# Antibody swaps against 8-oxo-dGTP diphosphatase

Target, 8-oxo-dGTP diphosphatase from Proteinivoraceae: MIEVCAAIIIHEGRILIAQRPEGDSLENMWEFPGGKIEEGETPEQSLRREILEELGIEIIVGDFFSENIHKYPDKEIRLRSYLCSVVDGQPTNEFHQKIIWVPVAGLAEYLFAPADIPFIRKLETFAIDVD

Starting Fv (each chain numbered sequentially; H: marks heavy, L: light, and target residues have no prefix): VH: QVQLQQSGAELVKPGASVKLSCKASGYSFTFQNNYWVKQRPGQGLEWIGEIDPDTGETNFNEKFKSKATLTVDKSSSTAYMQLSSLTSEDSAVYYCTRDAPFQYWGQGTLVTVSA VL: DIQMTQSPASLSVSVGETVTITCRASENIGYLLAWYQQKQGKSPQLLVYAATNLYDGVPSRFSGSGSGTQYSLKINSLQSEDFGSYYCQHSSSHTTTFGGGTKLEIK

Computed backbone of the complex, before any changes:
């Protein structure tokens, strides 16, 4: 079981999504940015480190959003997602092919990595309830 | 909704050139690469190449490097492929699509090369 | 370059049967394998991506499996609308390769 965390970064009603880099095992597919939790890290510490490395910004890690245990053919991951906000600054793309801010209604236009899909579904359901 | 609308069928003579278009709508055009795929009658799919519409950078199947030229017009969200020095081997349907895995495909453009 | 060897080239089957189509990569491609269906005169349509993930809206009788160099598309309880051609496809940083295709015909 590989422990992974993801940041659902919300700013001005939009969510940051990122396209996985060239050479990656899921190249071209979209994700919420994050990464593996290193030994001795909390999920919050991991997300702050990964987001700073990948996007050059500082975030506040808020509430736990959801968890998905996803089985790939040769590995199983536990992906935990957290609602996050930006402290200041604008993200710079240090790691991914592309990054974009999208409203929840726009998420369906992107092909997400399989492990992230349940979070997309939950976000869409929540947005529908608010409307 | 995402749409890739391709230009109409072409009937051309050997030795000529043709320029095909693929107009994108329903997504942020510069945030996905444009791909082109060839299919001769009754045959399989062949990748021609791709272009990053933000940078203009291209990658080609070696077989098509001297045959195809890819360009984009960001202001009209349109990708173009020019095929040069046409022969009967170039008679095919040409599809445009965007980043693999290919969720959305254009309807295809039939090119017929006939003396 | 990576080569994708798809088999069989054609298959004649009846409605209700179970079909398996295979695709072998010349080197390890991990999960970067997709399957497409193409009906006569139409554009290809995505069925499976990331080797095993069923694309939204695709019937559950379709399934993908495999990793490394060996991949399969399985169609359980074949329906009349499933006849057509099927292609596997690998894409990485600088190349995209399709398998040779499988024509699925009604018996």
């Amino acid at each position: 079981m590989i422990e992974v965390c993801a940041a659902i970064i919300i700013h001005e009603g939009r969510i940051l999504i990122a396209q996985r880099p060239e050479g990656d095992s899921l190249e071209n597919m979209w994700e919420f940015p994050g990464g593996k939790i290193e030994e001795g890290e909390t999920p919050e510490q991991s997300l702050r480190r990964e987001i700073l490395e990948e996007l050059g910004i500082e975030i506040i890690v808020g509430d736990f959003f959801s968890e998905n245990i996803h089985k790939y053919p040769d590995k199983e991951i536990r992906l935990r997602s957290y609602l996050c906000s930006v402290v200041d600054g604008q993200p710079t793309n240090e790691f991914h092919q592309k990054i974009i801010w999208v409203p929840v209604a726009g998420l369906a236009e992107y092909l997400f990595a399989p492990a992230d899909i349940p979070f997309i579904r939950k976000l869409e359901t929540f947005a529908i309830d608010v409307d | 909704q995402v749409q890739l609308q391709q230009s109409g069928a072409e009937l051309v003579k050997p030795g000529a050139s043709v320029k095909l278009s693929c107009k994108a709508s329903g997504y942020s055009f510069t945030f996905q690469n444009n791909y082109w795929v060839k299919q001769r009658p009754g045959q399989g799919l062949e990748w021609i190449g791709e272009i990053d519409p933000d940078t203009g950078e291209t990658n080609f199947n070696e077989k098509f490097k001297s045959k195809a030229t890819l360009t984009v017009d960001k202001s009209s969200s349109t990708a173009y492929m020019q095929l040069s020095s046409l022969t009967s081997e170039d008679s095919a349907v040409y599809y445009c699509t965007r980043d693999a895995p290919f969720q959305y495909w254009g309807q295809g453009t039939l090119v017929t090369v006939s003396a | 370059d990576i080569q994708m060897t798809q088999s069989p080239a054609s298959l004649s089957v009846s409605v209700g049967e179970t079909v398996t189509i295979t695709c072998r990569a010349s080197e390890n491609i991990g999960y970067l394998l997709a399957w497409y269906q193409q009906k006569q005169g139409k554009s290809p349509q995505l069925l499976v991506y990331a080797a095993t993930n069923l694309y939204d809206g695709v019937p559950s009788r379709f399934s993908g499996s495999g990793s490394g160099t060996q991949y399969s598309l399985k169609i359980n309880s074949l329906q009349s609308e499933d006849f057509g051609s099927y292609y596997c496809q690998h894409s990485s940083s600088h190349t995209t390769t399709f398998g040779g295709g499988t024509k699925l015909e009604i018996k």

All structures and outcomes here are computer predictions, not measurements.

## Mutant 1

What does H:F31L + L:Y55R + L:S93M do to the template, the best design so far?

Result: Predicted binding is greatly reduced. In CDR-L2, L:R55 gives up the tyrosine's contact with L111. In CDR-H1, H:L31 keeps I100 but stops packing against K98, which also loses its salt bridge to H:D52. New contacts from L:M93 to E22 and Q97 apparently cannot compensate.

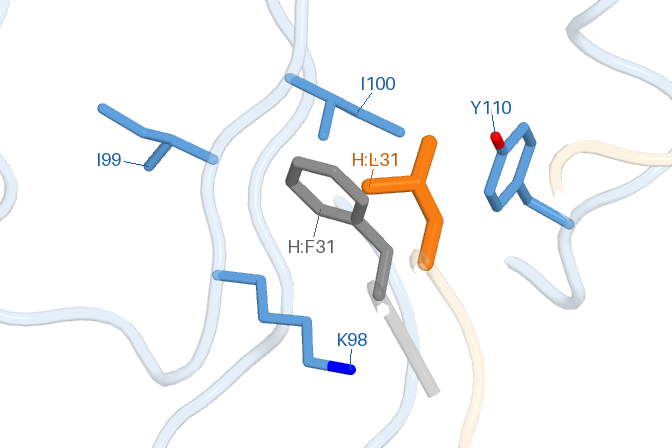
H:F31L near K98 and I100, with the old side chain gray, the new orange and target residues blue. Here and below, any dashes link polar atoms that lie close in one sampled model; a bond that most other predictions lack is treated as absent in the text.

## Mutant 2

How does H:F31I + H:A100S + L:L32I + L:Y49G fare?

Result: Predicted affinity is far lower, and no reliable complex emerges. Glycine removes the framework ring of L:Y49 that lay against M29, L111 and P114, a plausible cause among four swaps.

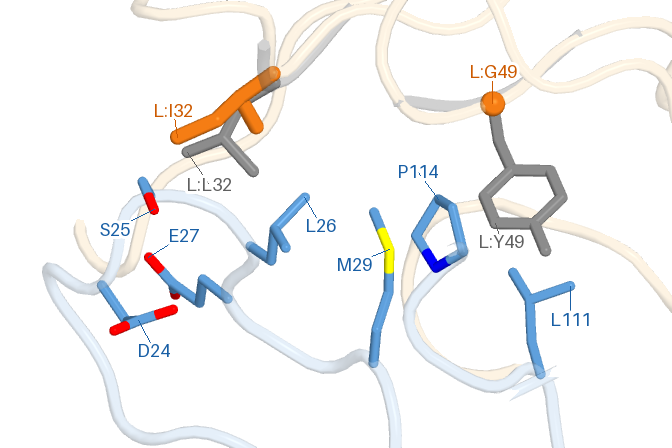
L:L32I and L:Y49G overlaid on the template's pose, near L26, M29 and L111.

## Mutant 3

What follows from H:F31H + H:A100N + L:N53V + L:S93N?

Result: Predicted binding is improved, making this the template. In CDR-L2, L:V53 adds I117 to the P114 contact, as suits a nonpolar side chain. In CDR-L3, L:N93's amide adds hydrogen bonds to E22 and N28. H:H31 keeps I100, H:N100 keeps its backbone bond to N28, and H:R98 gains a salt bridge with E109. No single swap can be credited.

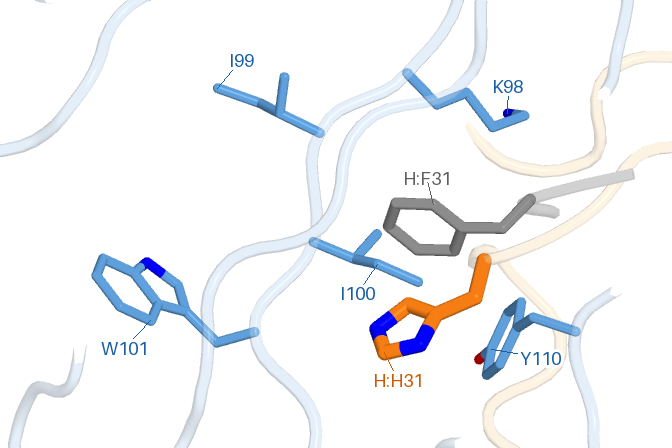
H:F31H beside K98, I100 and Y110.

## Mutant 4

What about three acidic swaps, H:D54E + H:Q103D + L:G30D?

Result: Predicted affinity is higher, and all three carry forward. The contacts explain little: H:E54 stays off the target, L:D30 grazes S25, and H:D103 in CDR-H3 keeps L111 but loses a bond to E109's backbone. Hydrogen bonds gained elsewhere, H:D99 to W30 and H:T30 to K98, may help.

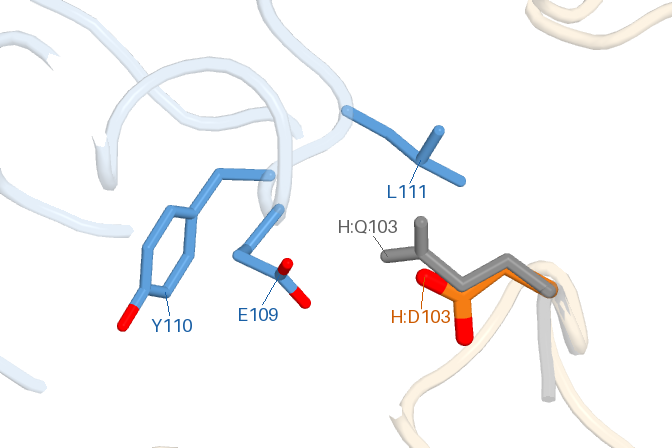
H:Q103D beside E109 and L111.

## Mutant 5

How do CDR-H3 and CDR-L3 respond to H:N100K + L:S92G?

Result: Predicted binding is reduced. Glycine lacks the hydroxyl with which L:S92 bonds to E27, and H:K100 loses the backbone bond to N28. Either loss could loosen the hold on this polar stretch.

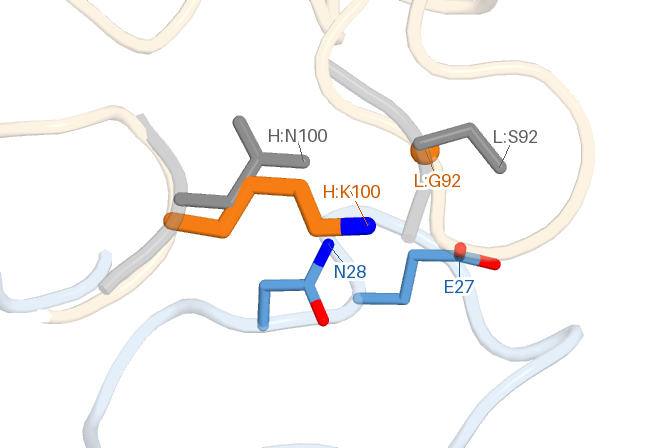
L:S92G and H:N100K beside E27 and N28.

## Mutant 6

Where does H:D52Q + H:P101L + L:S92K lead?

Result: Predicted affinity falls sharply, with no dependable pose. Neutral glutamine cannot preserve CDR-H2's salt bridge to K98, leucine replaces a rigid CDR-H3 proline against M29 and L111, and the hydroxyl facing E27 disappears. Any could contribute.

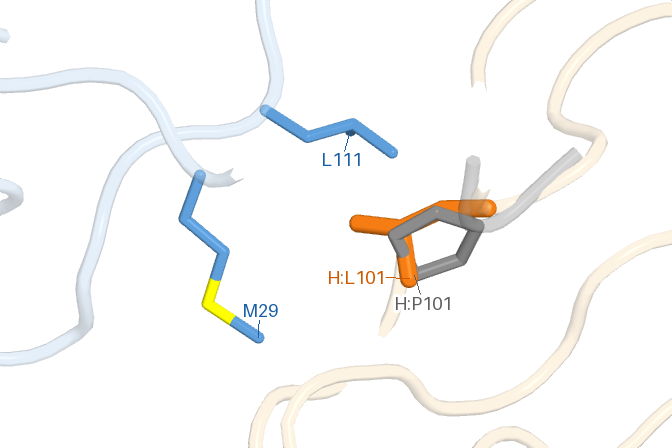
H:P101L near M29 and L111.

## Mutant 7

What is the effect of H:D99G + L:Y49E?

Result: Predicted binding is much reduced, and the Fv's placement is uncertain. Glycine removes the CDR-H3 carboxylate bonded to Q19 and W30. Glutamate puts charge where tyrosine covered nonpolar M29 and L111, probably a poor match.

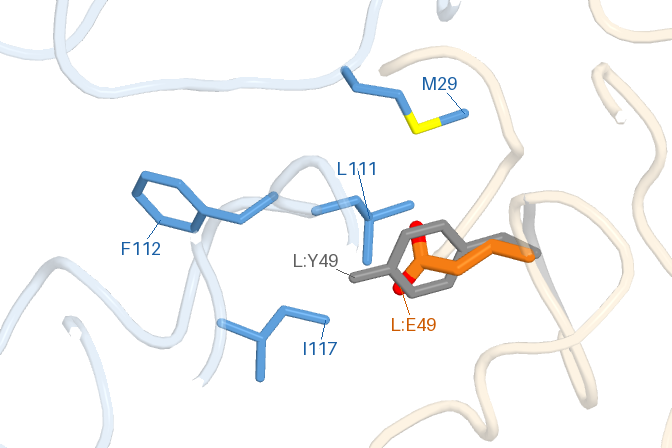
L:Y49E overlaid on the template's pose, near M29, L111 and F112.

## Mutant 8

How does H:Q32L + H:D99G + L:N93S + L:H94K compare?

Result: Predicted binding is essentially unchanged, so the template stays. H:G99 loses Q19 and W30, and L:S93 loses N28 and Q97. Possibly offsetting this, H:L32 adds nonpolar contact with W30 and L:K94 forms a salt bridge with E22. That H:D99G is tolerated here points toward L:Y49E in mutant 7.

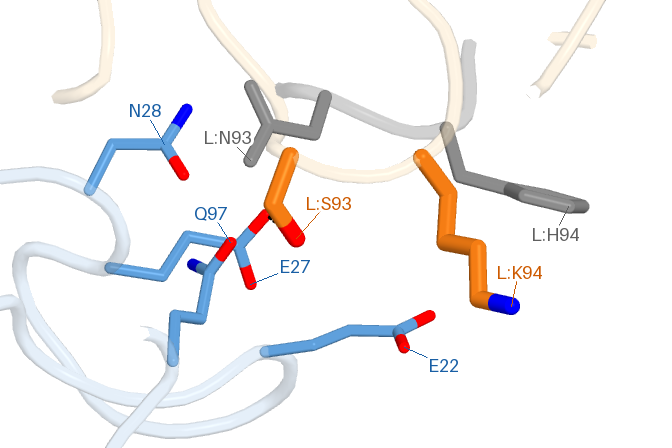
L:N93S and L:H94K near E22, E27, N28 and Q97.

## Mutant 9

What happens with L:Y49K + L:S91W?

Result: Predicted affinity is much lower. L:K49 still touches M29 and L111 but loses tyrosine's hydrogen bond to the F112 backbone. Bulky L:W91 presses against N28 and M29, perhaps disrupting the bonds from H:N100 to N28 and L:S92 to E27, which both vanish.

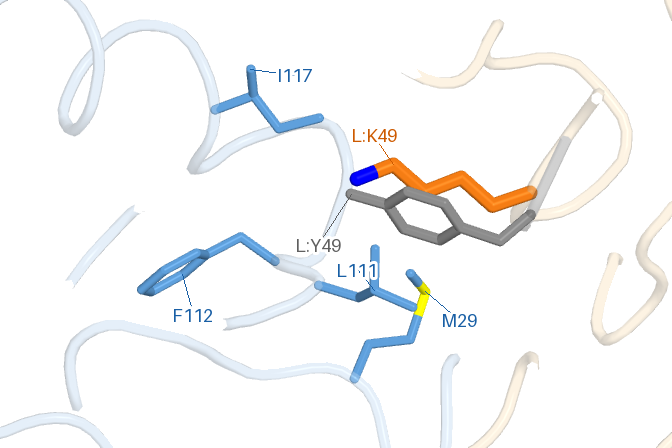
L:Y49K beside M29, L111 and F112.

## Mutant 10

What does L:D30E + L:H94K do in CDR-L1 and CDR-L3?

Result: Predicted affinity stays about level, and neither swap is kept. L:E30 gives up only a marginal S25 contact. L:K94 lies against E22 without histidine's hydrogen bond or, this time, a salt bridge. Both positions seem to allow some variation.

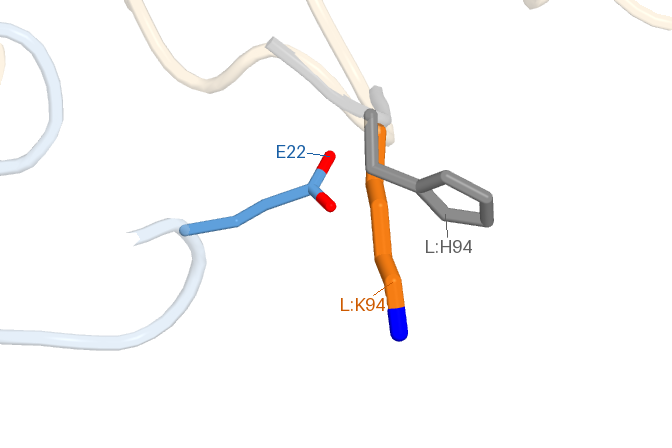
L:H94K beside E22.

## Mutant 11

How does H:H31N + L:D30Y + L:A50V + L:V53I perform?

Result: Predicted binding is strongly reduced. H:N31 preserves the I100 and Y110 contacts, while L:Y30 finds no partner. L:V50 adds L26, but L:I53 loses I117, L:Y49 its F112 bond and H:R98 its salt bridge. The enlarged CDR-L2 side chains may crowd the area around P114.

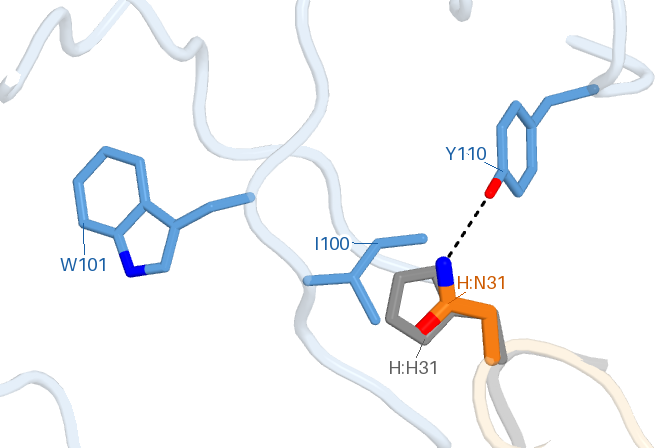
H:H31N near I100 and Y110.

## Mutant 12

What comes of H:D52Q + L:Y31P + L:S92R?

Result: Predicted affinity drops steeply. H:Q52 loses the K98 salt bridge. In CDR-L1, L:P31 touches only L26, abandoning tyrosine's packing against Y72 and P73 and its bond to D74. L:R92 trades E27 for the D24 and S25 backbone. These losses probably add up.

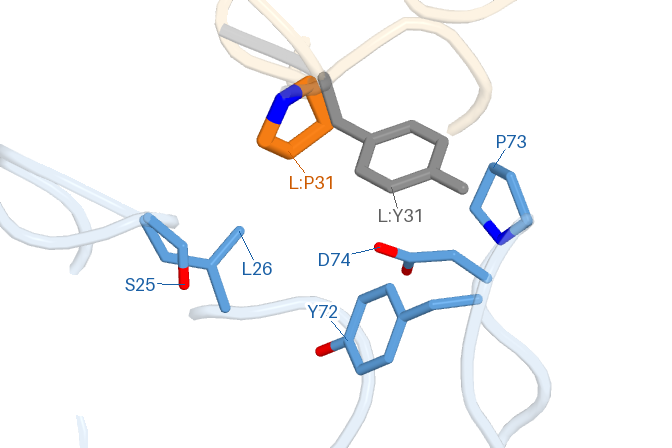
L:Y31P near L26, Y72, P73 and D74.

## Mutant 13

What does H:N100E + L:Y49W + L:S92K bring?

Result: Predicted binding is heavily reduced. L:W49 reaches I117, but L:V53 loses that contact and the F112 bond disappears, suggesting a larger ring cannot replace tyrosine. H:E100 still bonds to N28, while L:K92 only brushes E27 despite their opposite charges.

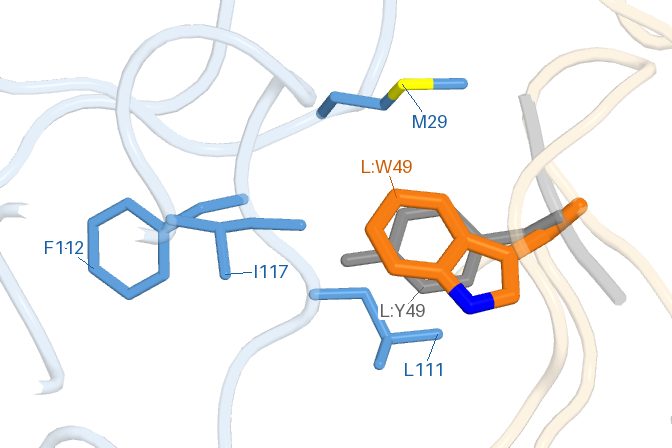
L:Y49W near M29, L111, F112 and I117.

## Mutant 14

How does H:H31W + H:N100H + L:N93L turn out?

Result: Predicted affinity is far lower, without a trustworthy pose. Leucine cannot make L:N93's side-chain bonds to N28 and Q97. Tryptophan beside I100 and histidine beside N28 may also be too bulky.

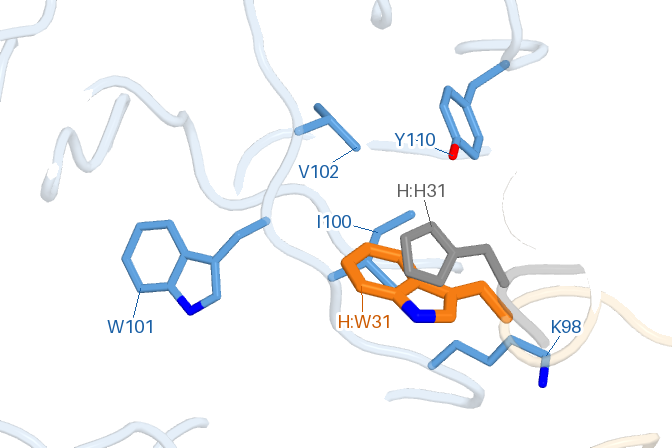
H:H31W overlaid on the template's pose, near I100 and Y110.

## Mutant 15

What about two asparagines, H:R98N + L:Y49N?

Result: Predicted binding is greatly reduced, and the model finds no convincing complex. Asparagine lacks the reach and charge that H:R98 offers E109 from CDR-H3, and likely covers M29 and L111 poorly compared with L:Y49.

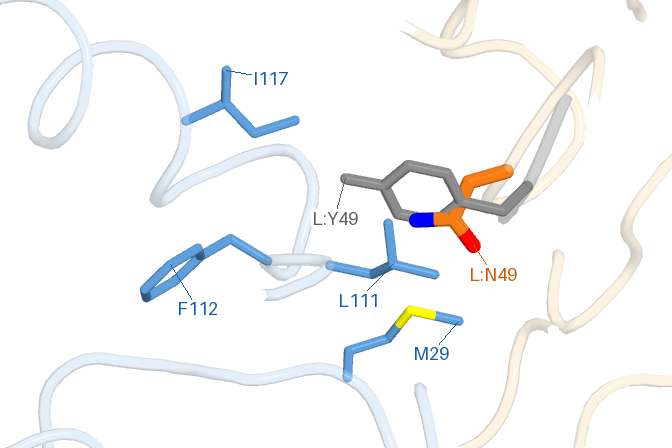
L:Y49N overlaid on the template's pose, near M29, L111 and F112.

## Mutant 16

What follows from H:D99K + L:A50V + L:S92Y?

Result: Predicted affinity is much lower, with the pose unresolved. Lysine reverses the charge facing Q19 and W30, while valine and tyrosine add bulk near M29 and E27. The cause cannot be isolated.

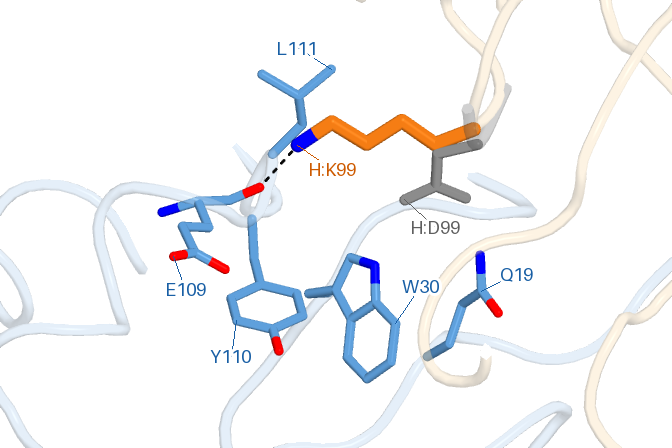
H:D99K near Q19 and W30.

## Mutant 17

How does CDR-L2 respond to L:A51V + L:Y55I?

Result: Predicted binding is improved, and both swaps are kept. Direct contacts do not explain it: L:V51 stays off the target, L:I55 only skims L111, and H:R98 loses its salt bridge. CDR-L1 may settle closer, since L:D30 now rests against S25 and L:Y31 regains S25 and L26.

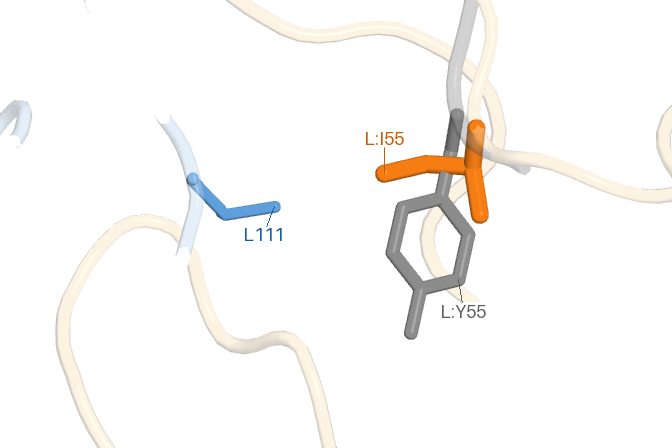
L:Y55I beside L111.

## The final design

Mutant 17, which builds on mutants 3 and 4, is best overall, with a confidently modelled interface and far higher predicted affinity than the start.

Final Fv: VH: QVQLQQSGAELVKPGASVKLSCKASGYSFTHQNNYWVKQRPGQGLEWIGEIDPETGETNFNEKFKSKATLTVDKSSSTAYMQLSSLTSEDSAVYYCTRDNPFDYWGQGTLVTVSA VL: DIQMTQSPASLSVSVGETVTITCRASENIDYLLAWYQQKQGKSPQLLVYAVTVLIDGVPSRFSGSGSGTQYSLKINSLQSEDFGSYYCQHSSNHTTTFGGGTKLEIK

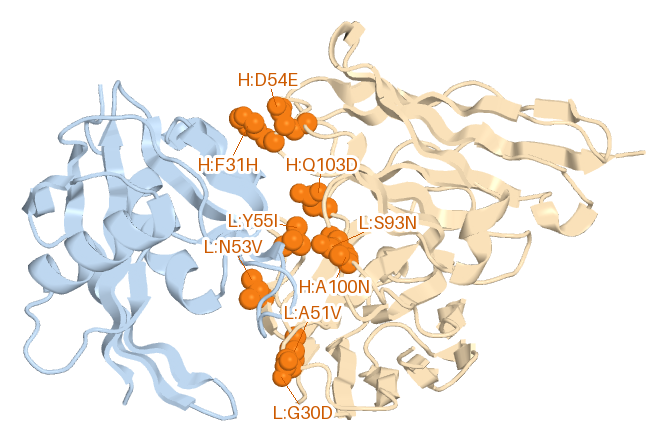
The final complex, target pale blue and binder pale orange, with side chains changed from the start as orange spheres.

## What the predictions favor

Every mutant combines swaps, so these preferences are inferences.

The nonpolar surface of M29, L111, P114 and I117 favors tyrosine at L:49, which also bonds to F112's backbone. All five replacements occur in mutants with much lower predicted affinity. Compact nonpolar side chains suit its surroundings: L:A50, L:V53 and H:P101.

The polar group of E22, E27, N28 and Q97 favors modest hydrogen-bonding residues, notably L:S92, L:N93 and H:N100. L:94 accepts histidine or lysine. Nearby, L:Y31 supplies a ring for Y72 and P73 and a hydroxyl for D74.

On the heavy chain, the predictions favor acidic H:D52 opposite K98, H:H31 against I100 and H:R98 bonded to E109's backbone. That arginine's salt bridge is dispensable, and H:D99's bonds to Q19 and W30 can be spared in at least one combination.

The predictions disfavor replacing L:Y49 or L:Y31, neutralizing H:D52, and adding bulk at L:50, L:91, L:92 or H:100 beyond the final residues.